# Nanobody designs against PTS ascorbate transporter subunit IIB

A serine near the start of a helix, just past a glycine-rich loop, marked the binding site on PTS ascorbate transporter subunit IIB, a protein from the Terrabacteria group. None of these nanobodies was made or assayed; their structures and outcomes were all computed.

Target sequence: MNKLNILFVCGAGLGSSFAAQMSTEDVLNKLGVEAKLDHVDISSAVSMKPDIIITAENFRSQFEKFSLDSSTDIIYLRNIVSKPEIEEKITPVLTAKGVM

Starting nanobody: QVQLQESGGGLVQPGSSLRLSCAASGFTFSESFMHWVRQAPGKGPEWVSIINDDGGKANYATSVKGRFSISRDNPSKTLYLQMNSLRPEDSAVYYCARHNAYYDEDSDGSDYDYRGQGTQVTVSS

Modelled complex:
């Protein structure tokens, strides 16, 4: 079974990308879901056609300029380290993709 | 009011170790991700390390991986940076910083919302 591919676009610095990854890893472990996690810039996230893009609300207007692949879901976080918010928003996406 | 106060810096020889401390107040320390950032004279800030809220996960800049270790003690509201095998290029003012967790449509995406005054680390023969 191929792991889900999840790409983060969460800020200007490496620290923010690690922060979002850390919280998302904890949520995925709790849910029993395996995924490949990486962080990239906006154009790479769109062109790579990952299963899920996780980003922050301040990037919404930039992402809305793109036509995402129909198999790619995007999650916008207000608090990029909030496990409750990540779990709430990722759970329906994972369910729809058949991995939980 | 958020306050962060770093201590533990000094003048040491290459290969030495130092342990930095950061005393935090004015916010719920145990709910915040924390960073160490350093700034050498004439250079921009360089991210060093991050630790999550309970201390269970941490990550580091490539330049310090394997030599530095971040930790925290939530009851005492203290952040630490253990720096081993120090090199002259580690010389900088070291700041602890609180992670800016909230991003709305108006946010500029800054990684940190507060930092302390810093503590000077100088590695010289």
């Amino acid at each position: 079974m191929n792991k889900l591919n999840i790409l983060f676009v969460c800020g200007a610095g490496l620290g923010s990308s690690f922060a979002a990854q850390m919280s998302t890893e904890d949520v995925l472990n709790k849910l029993g879901v395996e995924a490949k996690l990486d962080h990239v810039d906006i154009s790479s996230a769109v062109s790579m056609k990952p299963d899920i893009i996780i980003t922050a609300e301040n990037f919404r207007s930039q992402f809305e300029k793109f036509s995402l692949d129909s198999s790619t879901d995007i999650i916008y976080l207000r608090n990029i380290v909030s496990k409750p918010e990540i779990e709430e928003k990722i759970t329906p996406v994972l369910t729809a993709k058949g991995v939980m | 009011q958020v306050q962060l106060q770093e201590s533990g810096g000094g003048l040491v020889q290459p290969g030495s170790s130092l342990r930095l401390s950061c005393a935090a107040s004015g916010f719920t320390f145990s709910e915040s991700f924390m960073h160490w950032v350093r700034q050498a004279p004439g250079k921009g800030p360089e991210w060093v390390s991050i630790i999550n809220d309970d201390g269970g996960k941490a990550n580091y800049a490539t330049s310090v991986k394997g030599r530095f270790s971040i930790s925290r003690d939530n009851p005492s509201k203290t952040l630490y940076l253990q720096m081993n095998s120090l090199r002259p290029e580690d010389s900088a003012v070291y700041y602890c910083a609180r992670h800016n967790a909230y991003y709305d449509e108006d946010s500029d995406g800054s990684d940190y919302d507060y930092r302390g005054q810093g503590t000077q680390v100088t590695v010289s023969s």

Numbering ran sequentially along each chain, without an antibody scheme. In the starting model, the binder's CDR1, CDR2 and framework Trp47 covered the target helix bearing Ser16, Phe18, Ala19 and Met22, while CDR3 reached Ser16 and the target loop from Arg78 to Val81. Each design was compared with the parent sequence, meaning the best one up to that point.

1. Lysine in place of Ala58 in CDR2 left the modelled interface about the same. Both residues only grazed target Met22, so the added charge had no evident partner.

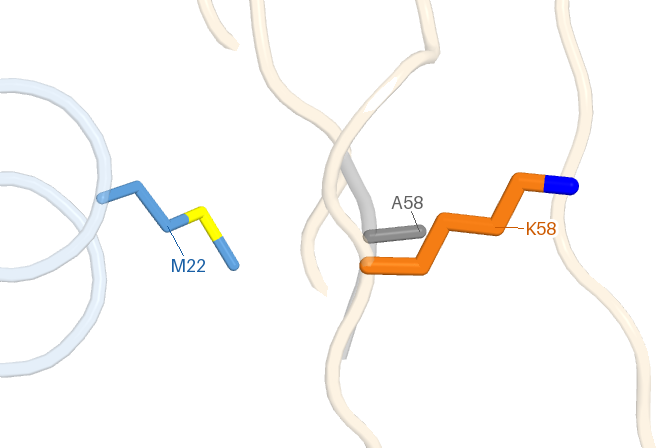
Lysine (orange, new) in place of Ala58 (gray, old), with target Met22 in blue. Here and below, any dashes link polar atoms that lie close in one sampled model; some don't hold up in repeat predictions, and the text doesn't count them.

2. With asparagine in place of Asp104 in CDR3, the modelled interface held level. Either side chain sat at the fringe of target Glu57, Asn58 and Arg78, suggesting that the charge mattered little in this parent sequence.

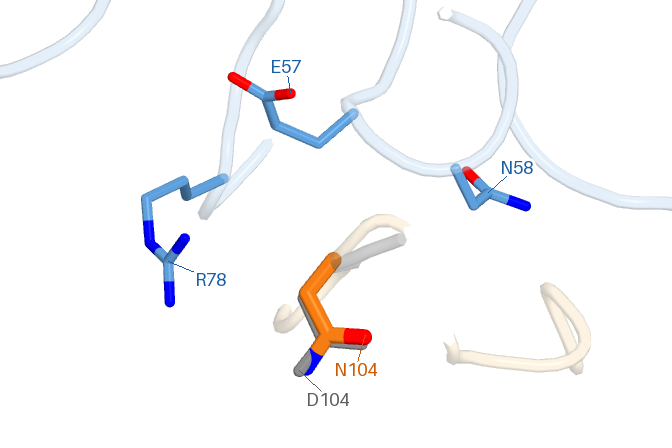
Asparagine in place of Asp104, with target Glu57, Asn58 and Arg78.

3. Serine in place of His35 in CDR1, with arginine in place of Asn52 and leucine in place of Asn59 in CDR2, made no appreciable difference to the modelled interface. Binder Arg52 formed a salt bridge to target Asp26, but binder Lys57 lost its own. Leu59 added target Met22 to its Phe18 contact, while Ser35 gave up target Gly15. Gains and losses may have cancelled.

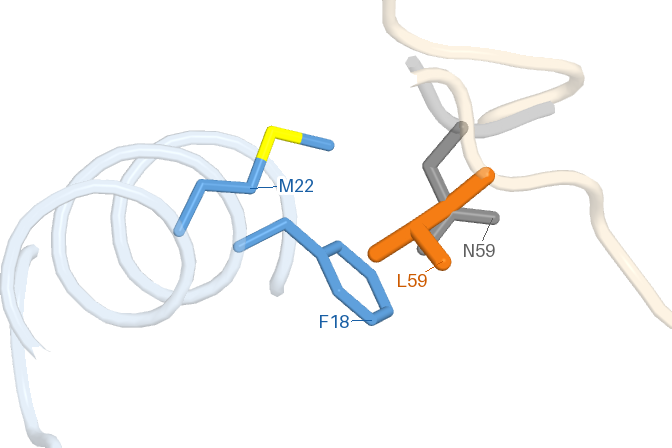
Leucine in place of Asn59, with target Phe18 and Met22.

4. Threonine in place of Tyr102 in CDR3 left the modelled interface essentially unchanged. The tyrosine had rested against target Asn79, whereas threonine merely brushed Arg78, so the ring's packing appeared dispensable here.

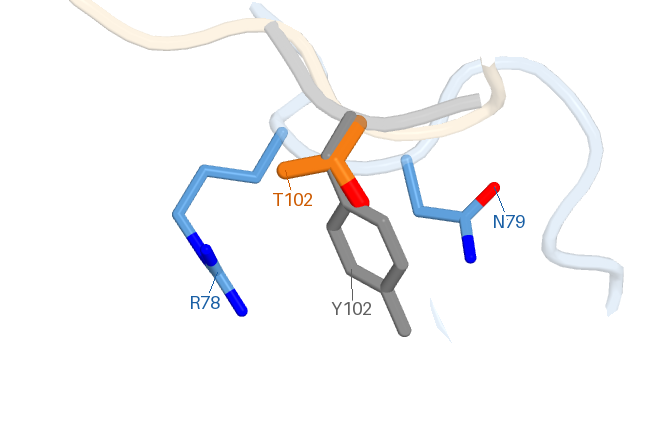
Threonine in place of Tyr102, with target Arg78 and Asn79.

5. This design put serine in place of Phe33 in CDR1, and tryptophan in place of Tyr103 and leucine in place of Asp111 in CDR3. The modelled interface deteriorated sharply, and the binder could not be placed reliably. Phe33 had covered the hydrophobic target residues Ala19, Met22 and Val81, while Tyr103 and Asp111 had hydrogen-bonded to target Ser16. Losing any of these interactions could have contributed.

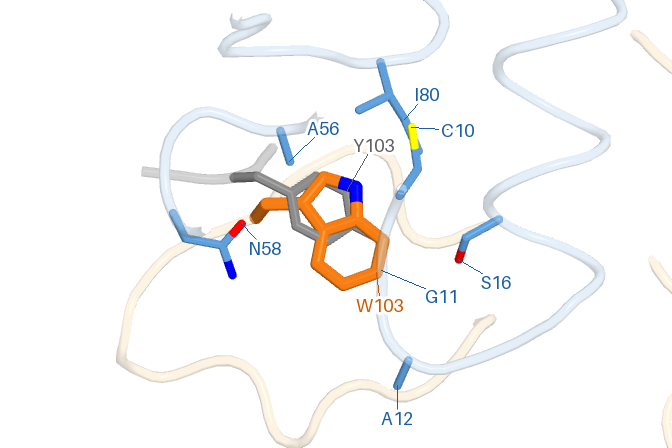
Tryptophan in place of Tyr103, with target residues including Ser16, Ala56, Asn58 and Ile80.

6. With phenylalanine in place of Lys57, tyrosine in place of Asn59 and glutamine in place of Glu105, the modelled interface deteriorated greatly, leaving no trustworthy arrangement of the chains. In CDR2, Lys57 had formed salt bridges with target Glu25 and Asp26, and Asn59 had touched target Phe18; CDR3 Glu105 had lain near target Glu57. Removing the positive charge opposite an acidic patch was a plausible cause, though it was not isolated.

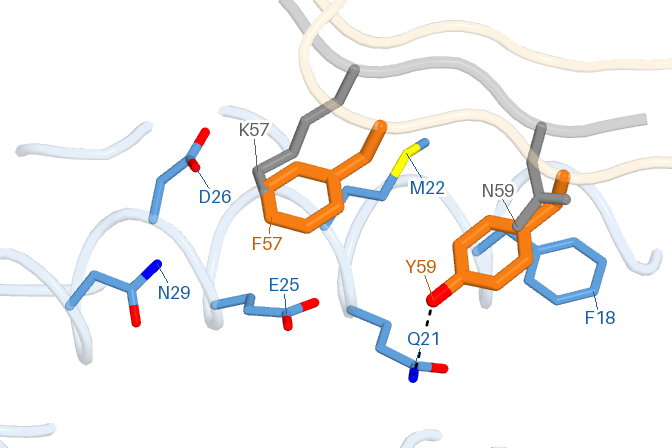
Phenylalanine in place of Lys57 and tyrosine in place of Asn59, with target residues including Phe18, Met22, Glu25 and Asp26.

7. Proline in place of Ala101 in CDR3 improved the modelled interface. The backbone hydrogen bond to target Ile80 survived, and the ring added packing against target Asn79 and Val81, which probably explained the gain. This design became the parent sequence.

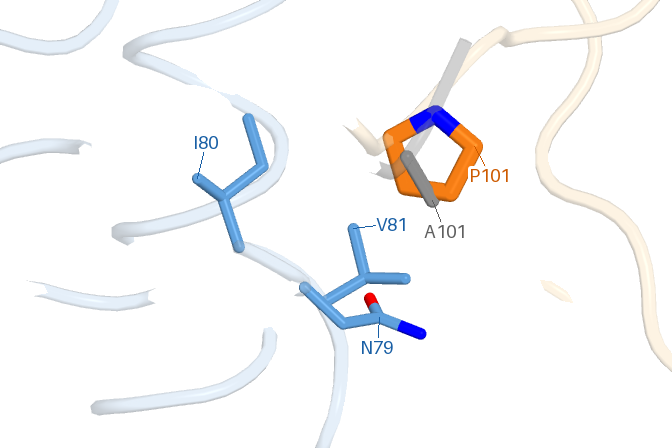
Proline in place of Ala101, with target Asn79, Ile80 and Val81.

8. Histidine in place of Pro101, glutamine in place of Tyr102 and threonine in place of Asp104 were combined, and the modelled interface deteriorated. His101 lost the proline's packing and the backbone bond to target Ile80. Gln102 lost the tyrosine's hold on target Arg78 and Asn79, while Thr104 stayed peripheral. CDR3 seemed to have loosened from the target loop.

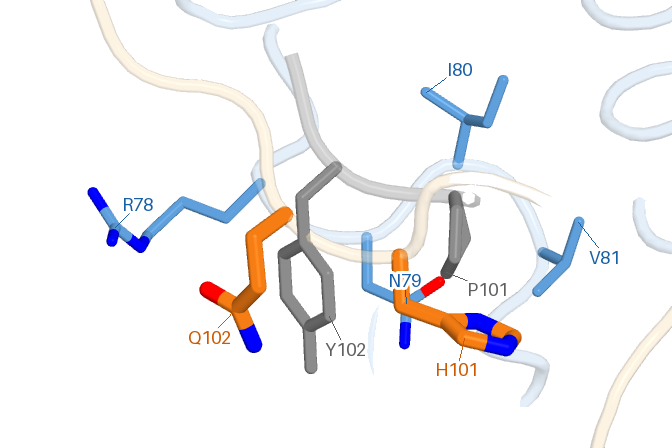
Histidine in place of Pro101 and glutamine in place of Tyr102, with target Arg78 through Val81.

9. With leucine in place of His99, alanine in place of Pro101 and tyrosine in place of Asp108, all in CDR3, the modelled interface improved greatly. Leu99 met target Ser16 and Ala19, as histidine had. Ala101 kept the bond to target Ile80 without the proline's packing, and neither residue at 108 made lasting contact. Elsewhere, binder Asp104 gained a backbone hydrogen bond with target Asn58, binder Ile50 reached target Gly15, and binder Asp111 shifted its packing from target Ser16 to Gly13. Nonpolar leucine may have seated the loop better, but its effect was not separated from the others. This design was carried forward as the parent sequence.

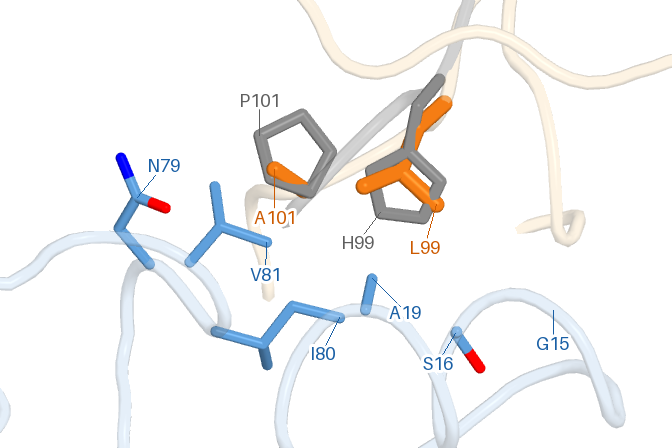
Leucine in place of His99 and alanine in place of Pro101, with target residues including Ser16, Ala19 and Ile80.

10. Leucine in place of Asp104 caused the modelled interface to deteriorate. The backbone bond to target Asn58 disappeared, as did binder Asp111's bonds to the backbone of target Gly15 and Ser16. The aspartate may therefore have helped indirectly, by supporting the shape of CDR3.

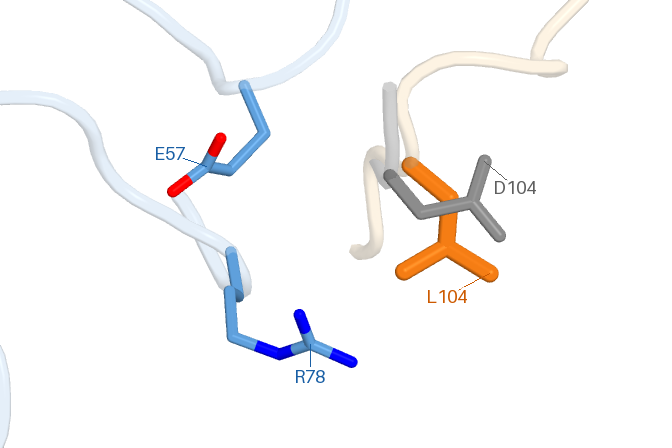
Leucine in place of Asp104, with target Glu57 and Arg78.

11. Aspartate in place of Ser110 in CDR3 kept the modelled interface much as it was. Both residues only skimmed target Ala12, whose methyl group offered nothing to a carboxylate.

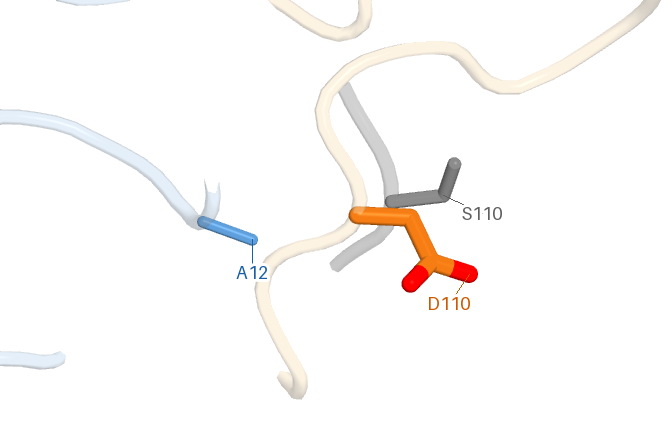
Aspartate in place of Ser110, with target Ala12.

12. This design had isoleucine in place of Thr28 and tyrosine in place of Phe33 in CDR1, plus proline in place of Ala101; the modelled interface deteriorated. Position 28 stayed clear of the target, Tyr33 kept the phenylalanine's partners, and Pro101 again met target Asn79 and Val81. However, binder Leu99 lost target Ala19, and binder Asp104 lost its bond to target Asn58. The added hydroxyl may have suited the hydrophobic patch poorly, or proline may have fitted this parent sequence less well.

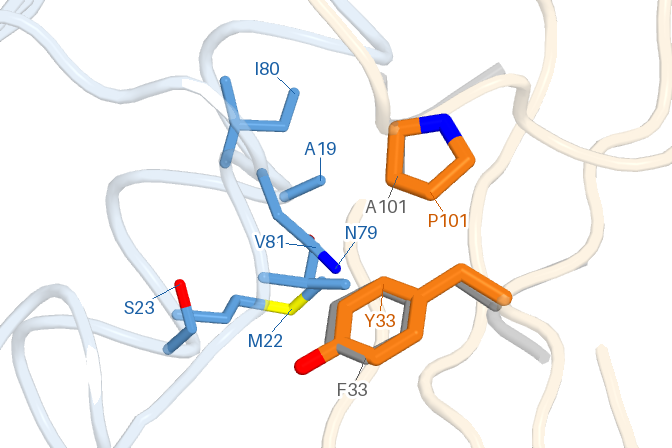
Tyrosine in place of Phe33 and proline in place of Ala101, with target residues including Ala19, Met22, Asn79 and Val81.

13. With isoleucine in place of Asp104, phenylalanine in place of Ser107 and arginine in place of Gly109, all in CDR3, the modelled interface deteriorated. Ile104 nestled among target Cys10, Ser16, Ala56, Phe59 and Ile80. Yet Phe107 lost the serine's hydrogen bond to target Asn58, Arg109 found no stable partner, and binder Tyr103 lost its backbone bond with target Arg78. The new hydrophobic packing apparently came at the expense of the loop's alignment.

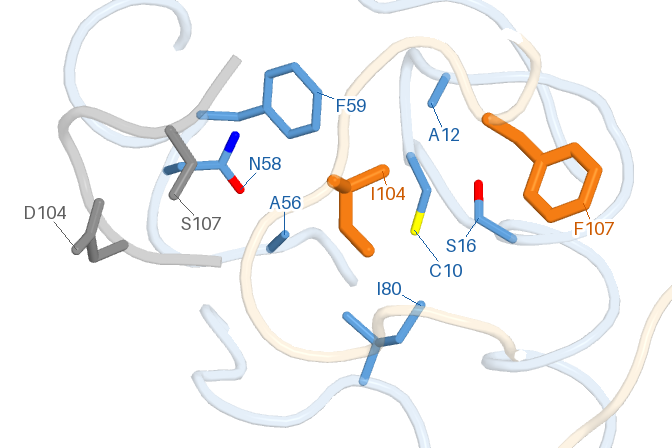
Isoleucine in place of Asp104 and phenylalanine in place of Ser107, with the old binder overlaid on the new pose and target residues including Cys10, Asn58 and Ile80.

14. Leucine in place of Asn59, threonine in place of Tyr102 and glycine in place of Asp111 together made the modelled interface deteriorate severely. Leu59 again reached target Met22, and Thr102 lost close packing against target Arg78 and Asn79. Gly111 forfeited the hydrogen bonds to target Gly15 and Ser16, where backbone amides at the start of a helix would suit a carboxylate. That loss was the likeliest cause, since the other replacements had appeared in neutral designs, albeit in an earlier parent sequence.

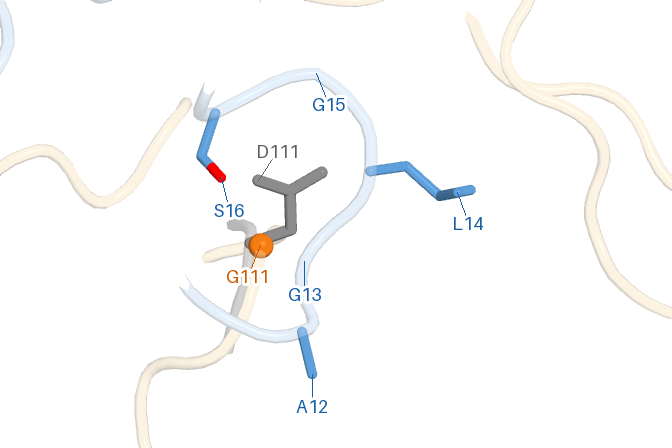
Glycine in place of Asp111, with target Ala12 through Ser16.

15. With aspartate in place of Glu105, the modelled interface deteriorated. Glutamate had formed a salt bridge with target Arg60 despite lying near the like-charged target Glu57. Aspartate only grazed target Asn58, suggesting that it was too short to keep the bridge.

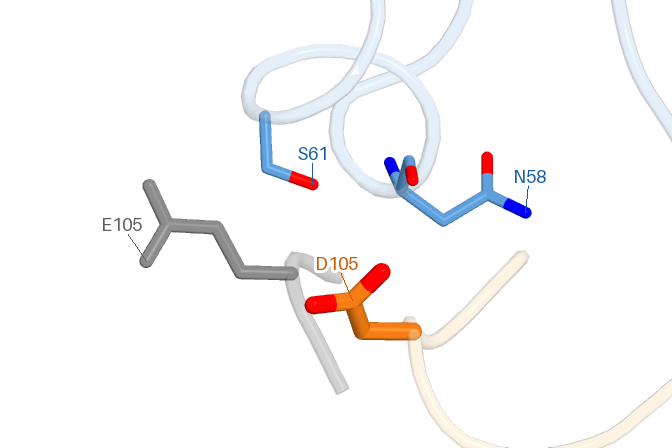
Aspartate in place of Glu105, with target Asn58 and Ser61 and the old binder overlaid on the new pose.

16. Tyrosine in place of Ala58 neither helped nor harmed the modelled interface noticeably. Like alanine and lysine, it made only glancing contact with target Met22.

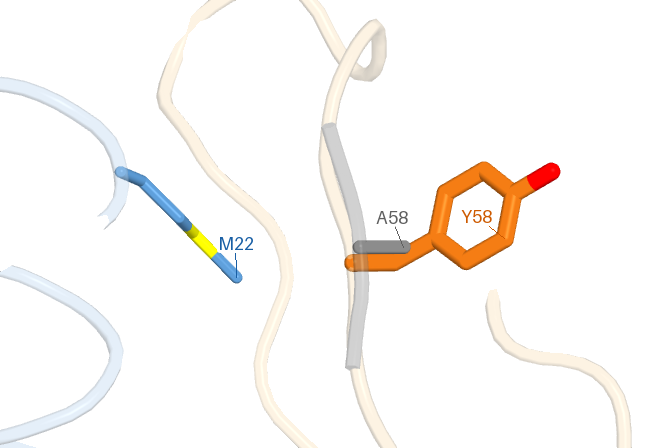
Tyrosine in place of Ala58, with target Met22.

Design 9 was the best overall, with a confidently modelled interface that was greatly improved over the start. Its net replacements were leucine in place of His99 and tyrosine in place of Asp108.

Final sequence: QVQLQESGGGLVQPGSSLRLSCAASGFTFSESFMHWVRQAPGKGPEWVSIINDDGGKANYATSVKGRFSISRDNPSKTLYLQMNSLRPEDSAVYYCARLNAYYDEDSYGSDYDYRGQGTQVTVSS

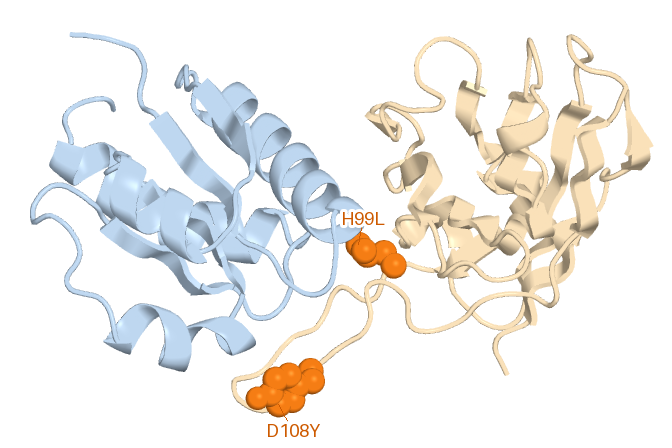
The final complex, with the target in pale blue, the binder in pale orange and the changed side chains, Leu99 and Tyr108, as orange spheres.

Along the target helix, the predictions favored hydrophobic binder side chains: Phe33 over target Ala19 and Met22, Trp47 over Leu14 and Phe18, and Ile50 and Leu99 around Ala19. They also favored matched polar groups, with binder Asp111 at target Gly15 and Ser16, binder Lys57 facing target Glu25 and Asp26, and the full length of binder Glu105 reaching target Arg60. Of these positions, only 105 was changed alone, and 47 and 50 were never varied.

The favored CDR3 kept backbone hydrogen bonds from binder Ala101, Tyr103 and Asp104 to target Ile80, Arg78 and Asn58, respectively. Position 101 suited a compact residue, with proline's benefit seen only in the starting background, while positions 58 and 110 tolerated replacement without gain. The predictions argued against hydrophobic residues at binder position 104, a shorter acid at 105, and combinations that removed the charge of Lys57 or Asp111.